Scientist: The target is a bacterial transcriptional regulator of the ArsR family: MGTAHDYARVFNALGDPTRRVIVERVSEGPVSVSDLAKPLKMTLAAVVQHIQVLEASGLVRTRKVGRVRTCSLRAKGFAPATDWMAARKSLWEKKLDRLGALLDEEE

The starting nanobody, numbered sequentially along its chain, is: QVQLVESGGGLAKPGGSLRLSCVATGTISEVITSGWYRQAPGKDRELVAEIYGNGSTDYADSVKGRFTISRDDAKNAVYLQMSDLKSEDTAVYYCNIKLLGPSGEYDPSDEYWGQGTRVTVSS

Predicted complex (target, then binder):
Amino acid sequence: MGTAHDYARVFNALGDPTRRVIVERVSEGPVSVSDLAKPLKMTLAAVVQHIQVLEASGLVRTRKVGRVRTCSLRAKGFAPATDWMAARKSLWEKKLDRLGALLDEEE
Amino acid sequence: QVQLVESGGGLAKPGGSLRLSCVATGTISEVITSGWYRQAPGKDRELVAEIYGNGSTDYADSVKGRFTISRDDAKNAVYLQMSDLKSEDTAVYYCNIKLLGPSGEYDPSDEYWGQGTRVTVSS
Repeated sequence: MGTAHDYARVFNALGDPTRRVIVERVSEGPVSVSDLAKPLKMTLAAVVQHIQVLEASGLVRTRKVGRVRTCSLRAKGFAPATDWMAARKSLWEKKLDRLGALLDEEE
Repeated sequence: QVQLVESGGGLAKPGGSLRLSCVATGTISEVITSGWYRQAPGKDRELVAEIYGNGSTDYADSVKGRFTISRDDAKNAVYLQMSDLKSEDTAVYYCNIKLLGPSGEYDPSDEYWGQGTRVTVSS
């Protein structure tokens, strides 16, 4: 279950449009760090910095396969953010239940 | 500029427990991940457990429910509590820490490895 720290890192990581593009690309399968850099108008070093932010947030994992470092999606990393959002929706649903009860009493 | 000091390995009986410790010293930037890998004789090094900057964890299927990774950020330490040890857990265990750094690759300037600590599980 996520904490304030956990979901804040996820939301911060996804707030950047470049990092969203990276996440979209790796969601289709593992991609080398160098291959991620090619379609972006960025240095390899700048792309690595984005990947480091994503990995620290738990959204991606990098590992060396032979001489190549690959980046892959870590789907369970979304949970802190999605759990937080679901909790907000649950509060709204409870308010609707209370309104329904009040309307029944007012007949 | 970062050194990793591992401890806690040794000989255990099946069903026993060990606790591995890894303490990082030197100039420690923000930790991206901390983890434990192991290498048995004749096999490739494999991930055992990993903890991410946000506290989320991953475990190898073979150790789920038996091993627990944790960290102490104040001490720059990462721990592996190993319980219900089995003979297949026999390996050299390596601490791994990825730090936020200036390198364009995670290897080797951004990633640090310990020297390894041997764990032997035998009756």

All structures and binding outcomes here come from computation, not measurement.

What does G55→S do in the binder's CDR2, where glycine only grazes the target's D6?

Colleague: The predicted effect is neutral. Serine makes the same faint contact, so its hydroxyl seems to add nothing. We keep the starting design.

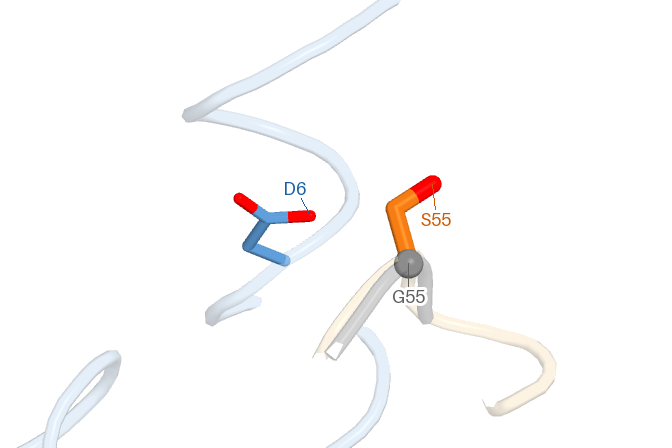
G55→S beside target D6, with the old side chain gray, the new one orange and target residues blue. Only one of the repeated predictions is pictured each time, with dashes for its possible hydrogen bonds; the description keeps to bonds found in a majority of the models.

Scientist: In CDR3, L100 rests against the target's Q52. What about L100→F?

Colleague: Here the predicted effect is positive. Phenylalanine keeps that contact and also reaches the target's V53 and A56. The larger ring probably covers a nonpolar patch of helix more fully. This becomes the working design.

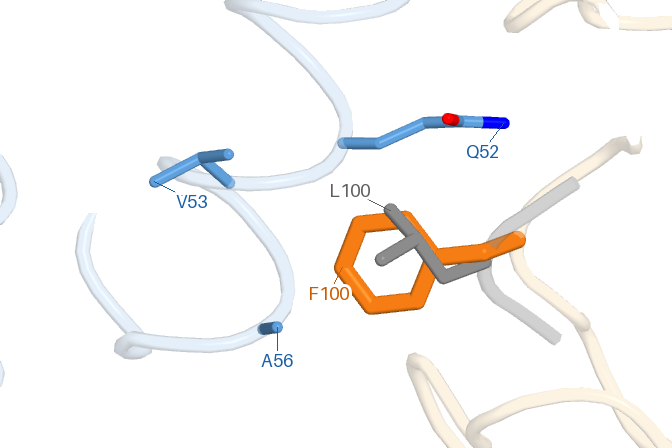
L100→F with target Q52, V53 and A56.

Scientist: D58 in CDR2 forms salt bridges with the target's R74 and K76. How does D58→Y fare?

Colleague: Its predicted effect is strongly negative, and the binder has no reliable placement. Tyrosine adds bulk and removes the charge that paired with two basic residues, which is the likely problem. D58 stays.

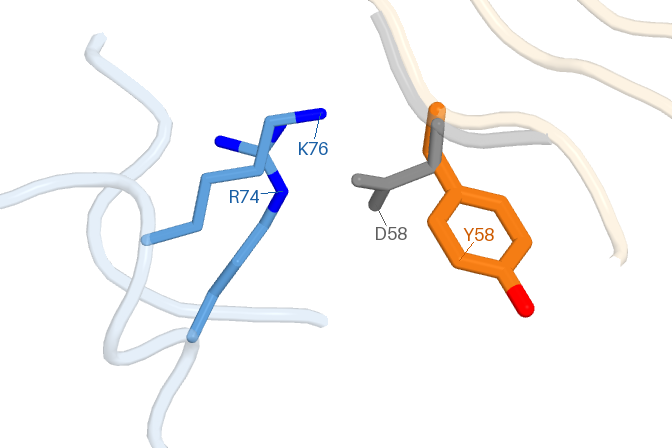
D58→Y with target R74 and K76.

Scientist: Consider E50→Y + K98→E. E50 in CDR2 pairs with the target's R61. K98 in CDR3 pairs with target E55 and hydrogen-bonds to T62, though it sits near the like-charged R69.

Colleague: The predicted effect is sharply negative, with no dependable bound structure. The variant removes two salt bridges and would put an acid near target E55. Either mutation could be responsible, and neither is kept.

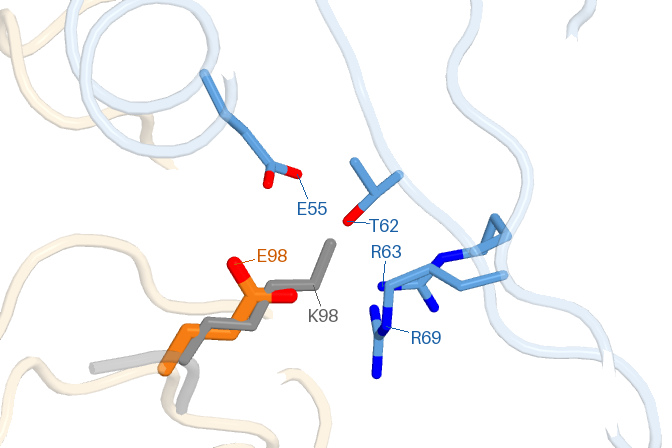
K98→E with target E55, T62, R63 and R69.

Scientist: What about T33→H + F100→A? T33 in CDR1 touches the target's E55, while F100 covers its Q52, V53 and A56.

Colleague: Together they have a negative predicted effect. Histidine finds no stable contact, alanine barely reaches target Q52, and the bonds around target R61 rearrange. Losing the ring is a plausible cost, but histidine may contribute too. Both are dropped.

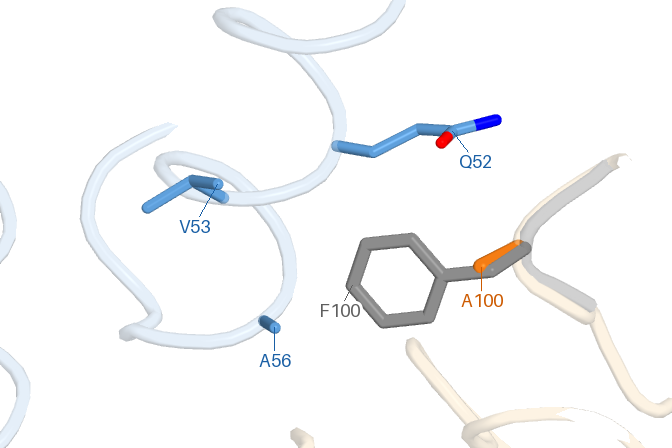
F100→A with target Q52, V53 and A56.

Scientist: N54 in CDR2 lies against the target's R9 and S57, hydrogen-bonding to the backbone of its A56 and S57. What happens with N54→V?

Colleague: The predicted effect is strongly negative, leaving the binding position uncertain. Valine branches right next to the backbone, which may not suit a loop pressed this close to the target. The working design is unchanged.

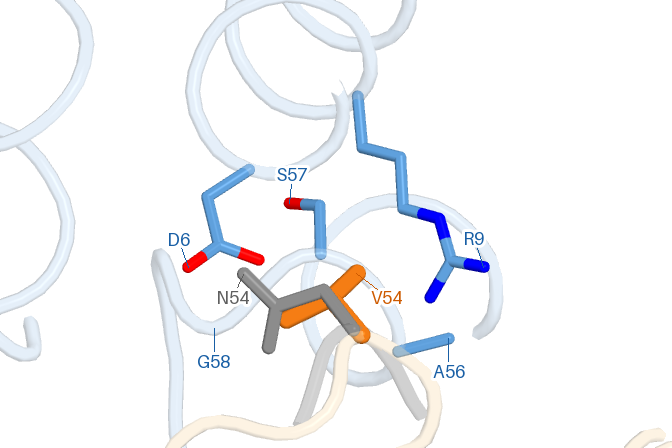
N54→V with target R9, A56 and S57.

Scientist: Next is T57→W + E111→Y. The backbone of T57 in CDR2 bonds to the target's R74 and K76, and E111 in CDR3 forms a salt bridge with its R69.

Colleague: That pair's predicted effect is negative. Tryptophan retains the backbone bonds, while tyrosine lies against target R69 and hydrogen-bonds to T62. These contacts may not repay the lost salt bridge, or tryptophan may carry its own cost. We keep neither.

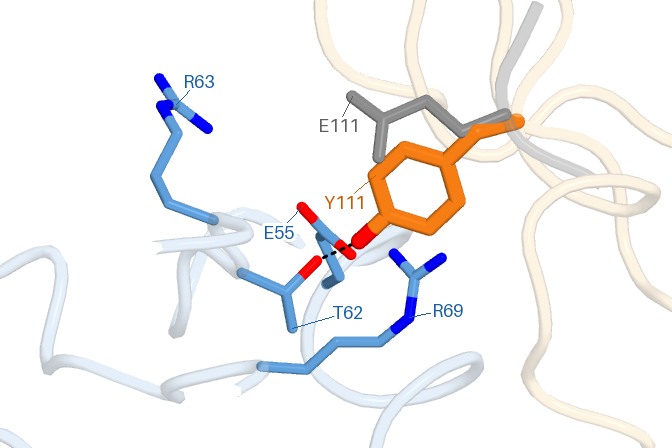
E111→Y with target T62 and R69.

Scientist: E105 in CDR3 only skims the target's A45 and V48. Does E105→D matter?

Colleague: It has a large negative predicted effect, and no trustworthy complex emerges. Aspartate keeps the charge and is just one carbon shorter, so those faint contacts don't explain the result. E105 remains.

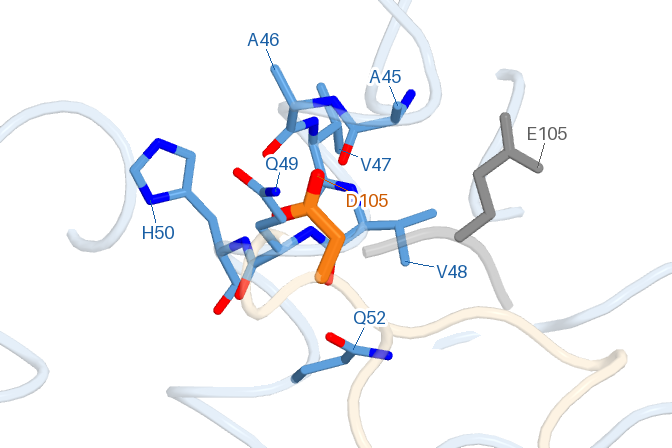
E105→D with target A45 and V48.

Scientist: And P108→L, where the CDR3 proline just brushes the target's K64?

Colleague: The predicted effect comes out positive, although leucine has no consistent target contact. Removing proline's backbone constraint might help the loop settle, but the contacts offer no explanation. L108 joins F100 in the working design.

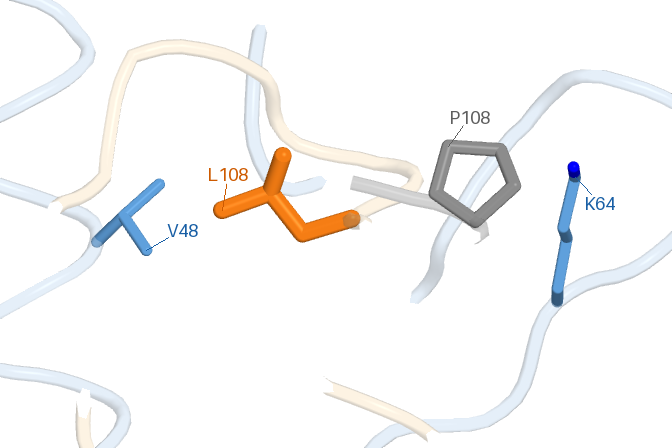
P108→L with target V48 and K64.

Scientist: Back at N54, which nestles against the target's R9, A56 and S57, what does N54→Y give?

Colleague: A strongly negative predicted effect, with no convincing placement of the binder. Together with the valine result, this suggests little room for branching or bulk there. Tyrosine is set aside.

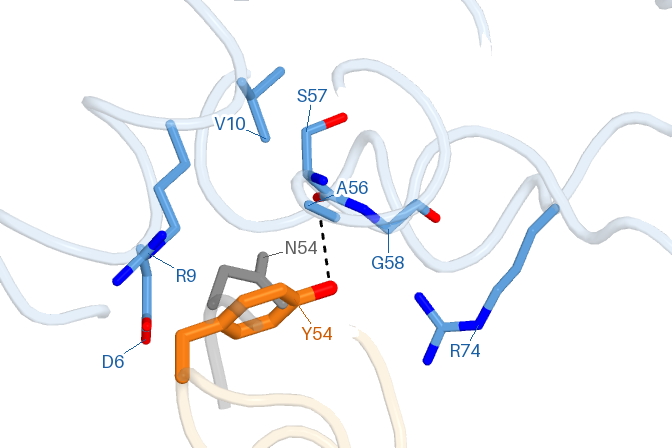
N54→Y with target R9, A56, S57 and R74.

Scientist: D107 in CDR3 lightly touches the target's K64, R67 and R69. How about D107→W?

Colleague: The predicted effect is about neutral. Tryptophan settles against target V33, but the binder's Y106 loses contact with target L44. One nonpolar contact may simply offset the other, so we retain D107.

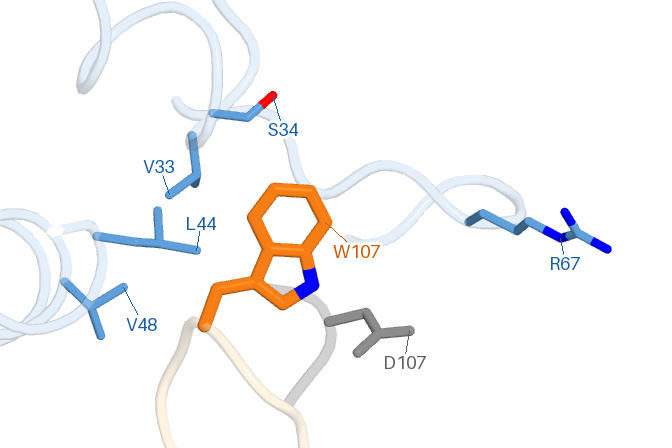
D107→W with target V33, L44 and R67.

Scientist: Take N54→A + K98→R. N54 meets the target's R9, A56 and S57, and K98 bonds to its E55 and T62 while lying near R69.

Colleague: Their joint predicted effect is positive. Alanine keeps the packing and the backbone bond to target A56, giving up the bond to S57. Arginine still engages target E55 and T62, without the close approach to R69. The binder's L108 now contacts target V48 and T62 and makes a backbone bond to Q52, while binder T33 loses its contact and E111 its salt bridge. A better seated CDR3 may explain the gain, but neither mutation can be credited alone. Both enter the working design.

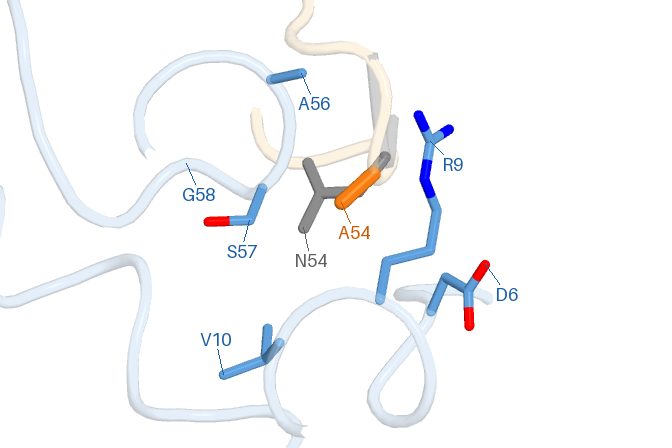
N54→A with target R9, A56 and S57.

Scientist: What of T33→V + S109→G? The binder's T33 now has no steady partner, and S109 in CDR3 hardly touches the target's Q52.

Colleague: Neutral is the predicted effect. The replacements are no more engaged than the originals. Elsewhere, binder E105 gains contact with target L44, L108 loses its backbone bond, and R98 nears target R69. These shifts may cancel, and the variant isn't adopted.

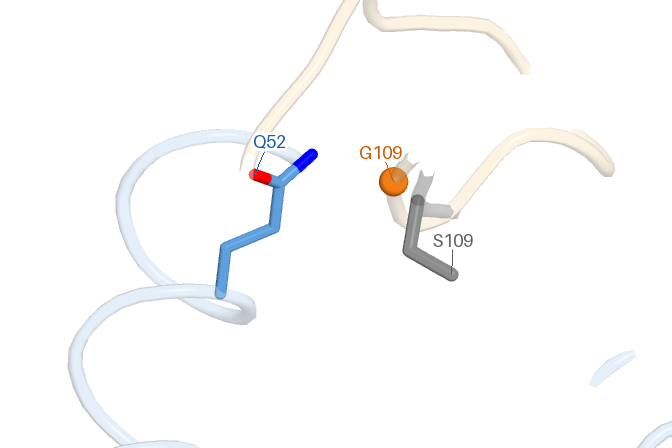
S109→G beside target Q52.

Scientist: Y52 in CDR2 lies across the target's E55, G58 and R74. What does Y52→F change?

Colleague: Little: the predicted effect is neutral. Phenylalanine keeps those contacts and adds target R61, while binder D107 pairs with target K64. The ring appears to do the packing without needing the hydroxyl. We stay with Y52.

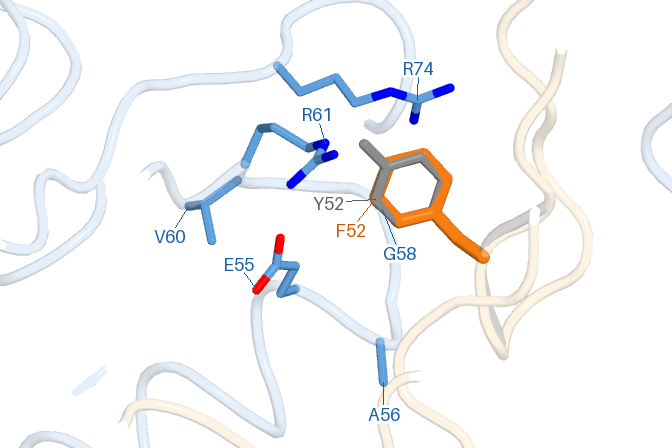
Y52→F with target E55, G58, R61 and R74.

Scientist: The binder's A54 touches the target's R9 and S57 and shares a backbone bond with its A56. What about A54→M?

Colleague: The predicted effect is strongly negative. Methionine preserves all those contacts, so they don't account for the drop. Crowding would fit the valine and tyrosine results, though that is an inference. A54 stays.

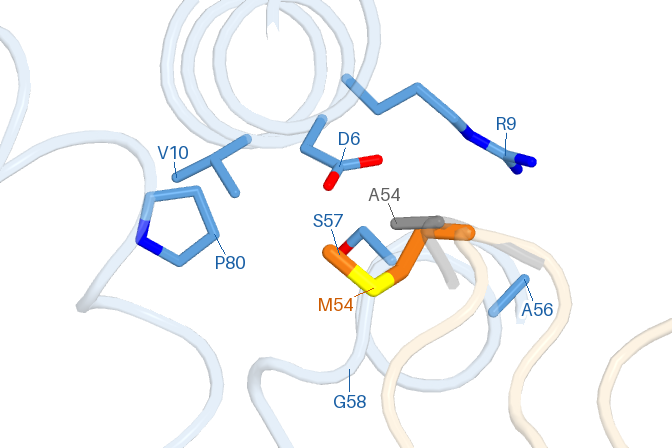
A54→M with target R9, A56, S57 and P80.

Scientist: Now V31→A + R98→S. V31 in CDR1 grazes the target's R9 and A56, and R98 bonds to its E55 and T62.

Colleague: For this pair the predicted effect is heavily negative, and the complex can't be modelled confidently. Serine is too short and lacks the charge to replace arginine's salt bridge. That seems the likelier cause, but V31→A may also matter. Neither carries forward.

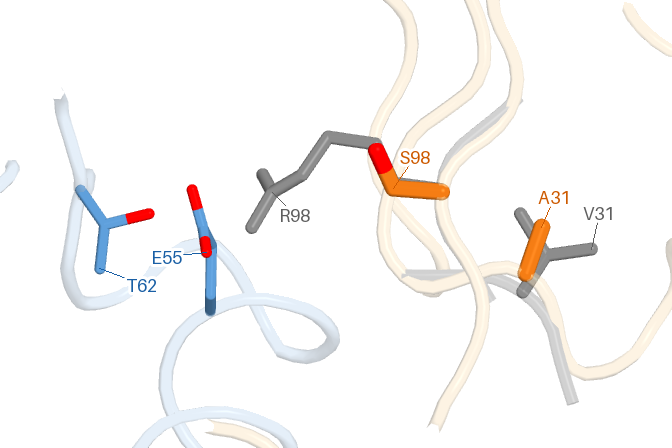
R98→S, from the variant that also has V31→A, with target E55 and T62.

Scientist: How does F100→L + Y106→F do? F100 covers the target's Q52, V53 and A56. Y106 in CDR3 touches target L44, and its backbone bonds to R69.

Colleague: The predicted effect is negative. Leucine no longer reaches target A56, and F106 touches target V33 and L44 but loses the backbone bond. The binder's E30 also loses its salt bridge to target R9. The result agrees with the earlier preference for F100, although Y106→F could share the blame. The working design stands.

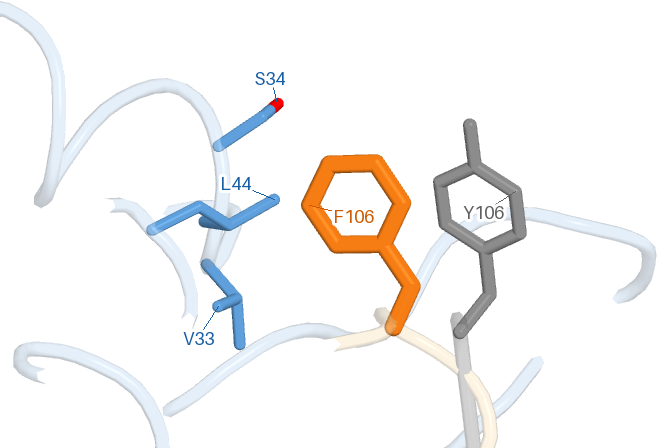
Y106→F with target V33, S34 and L44.

Scientist: S103 in CDR3 has no regular contact with the target. What about S103→A?

Colleague: Its predicted effect is neutral. Alanine makes no lasting contact either, which probably explains why the swap matters so little. Serine is retained.

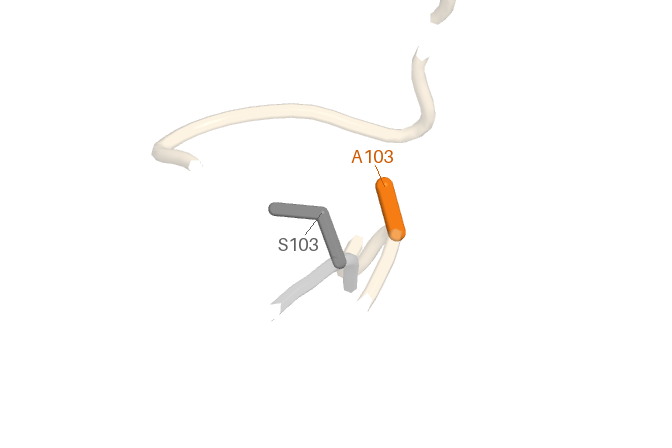
S103→A, with no target residue near enough to draw.

Scientist: And I32→V + D58→E? I32 in CDR1 sits against the target's Q52, E55 and A56, while D58 pairs with its R74 and K76.

Colleague: The predicted effect is strongly negative. The shorter valine loses target Q52, and the longer glutamate pairs with target R74 but not K76. Side-chain length may matter at either site or both, even with the chemistry preserved. Neither mutation is kept.

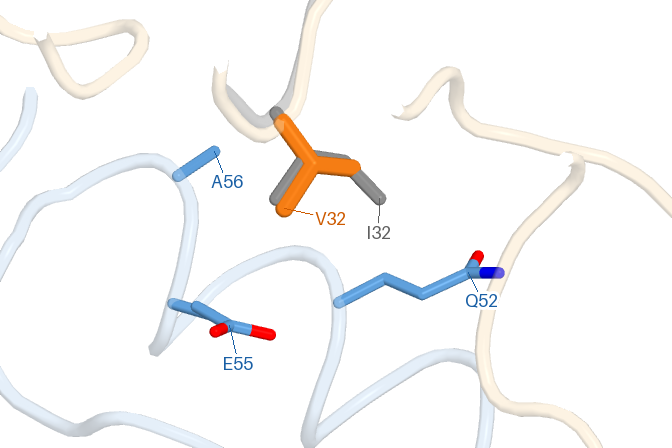
I32→V with target Q52, E55 and A56.

Scientist: Which design comes out best overall?

Colleague: The working design with N54→A + K98→R + L100→F + P108→L. Its modelled interface is confident, and its predicted effect relative to the start is strongly positive.

Its sequence is: QVQLVESGGGLAKPGGSLRLSCVATGTISEVITSGWYRQAPGKDRELVAEIYGAGSTDYADSVKGRFTISRDDAKNAVYLQMSDLKSEDTAVYYCNIRLFGPSGEYDLSDEYWGQGTRVTVSS

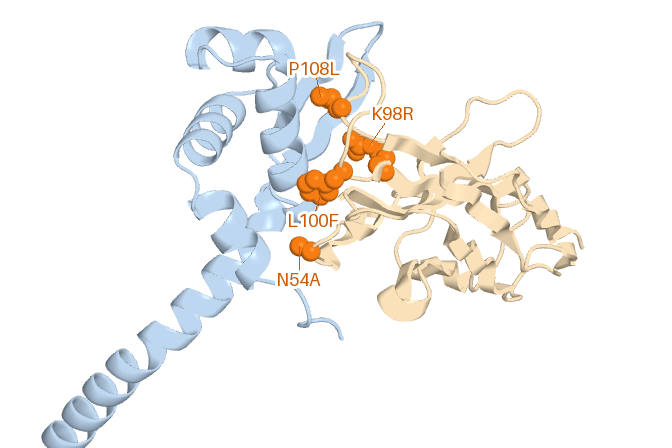
The final complex, with the target pale blue, the binder pale orange and side chains that differ from the start as orange spheres.

Scientist: So what does this target want from a binder?

Colleague: The predictions favor nonpolar cover on the target helix carrying Q52, V53 and A56, supplied by the binder's F100 and I32. An aromatic ring at binder position 52, tyrosine or phenylalanine, lies over target E55, G58 and R74. In the final model, binder L108 adds packing against target V33, V48, T62 and R69, and Y106 covers target L44.

They also favor matched charges around that packing. The binder's E30 meets target R9, E50 meets R61, and D58 meets both R74 and K76. Binder position 98 suits a long basic side chain that reaches target E55. Binder D107 pairs with target R69, though it tolerates tryptophan.

Position 54, where the binder's backbone bonds to target A56, suits alanine or asparagine. Valine, tyrosine and methionine are the choices to avoid there. The predictions also argue against shrinking F100 or removing the charge at 58, and probably at 50 or 98, which change only alongside other mutations. Even conservative swaps need care, as E105→D shows, while the small changes at binder positions 55 and 103 make little predicted difference.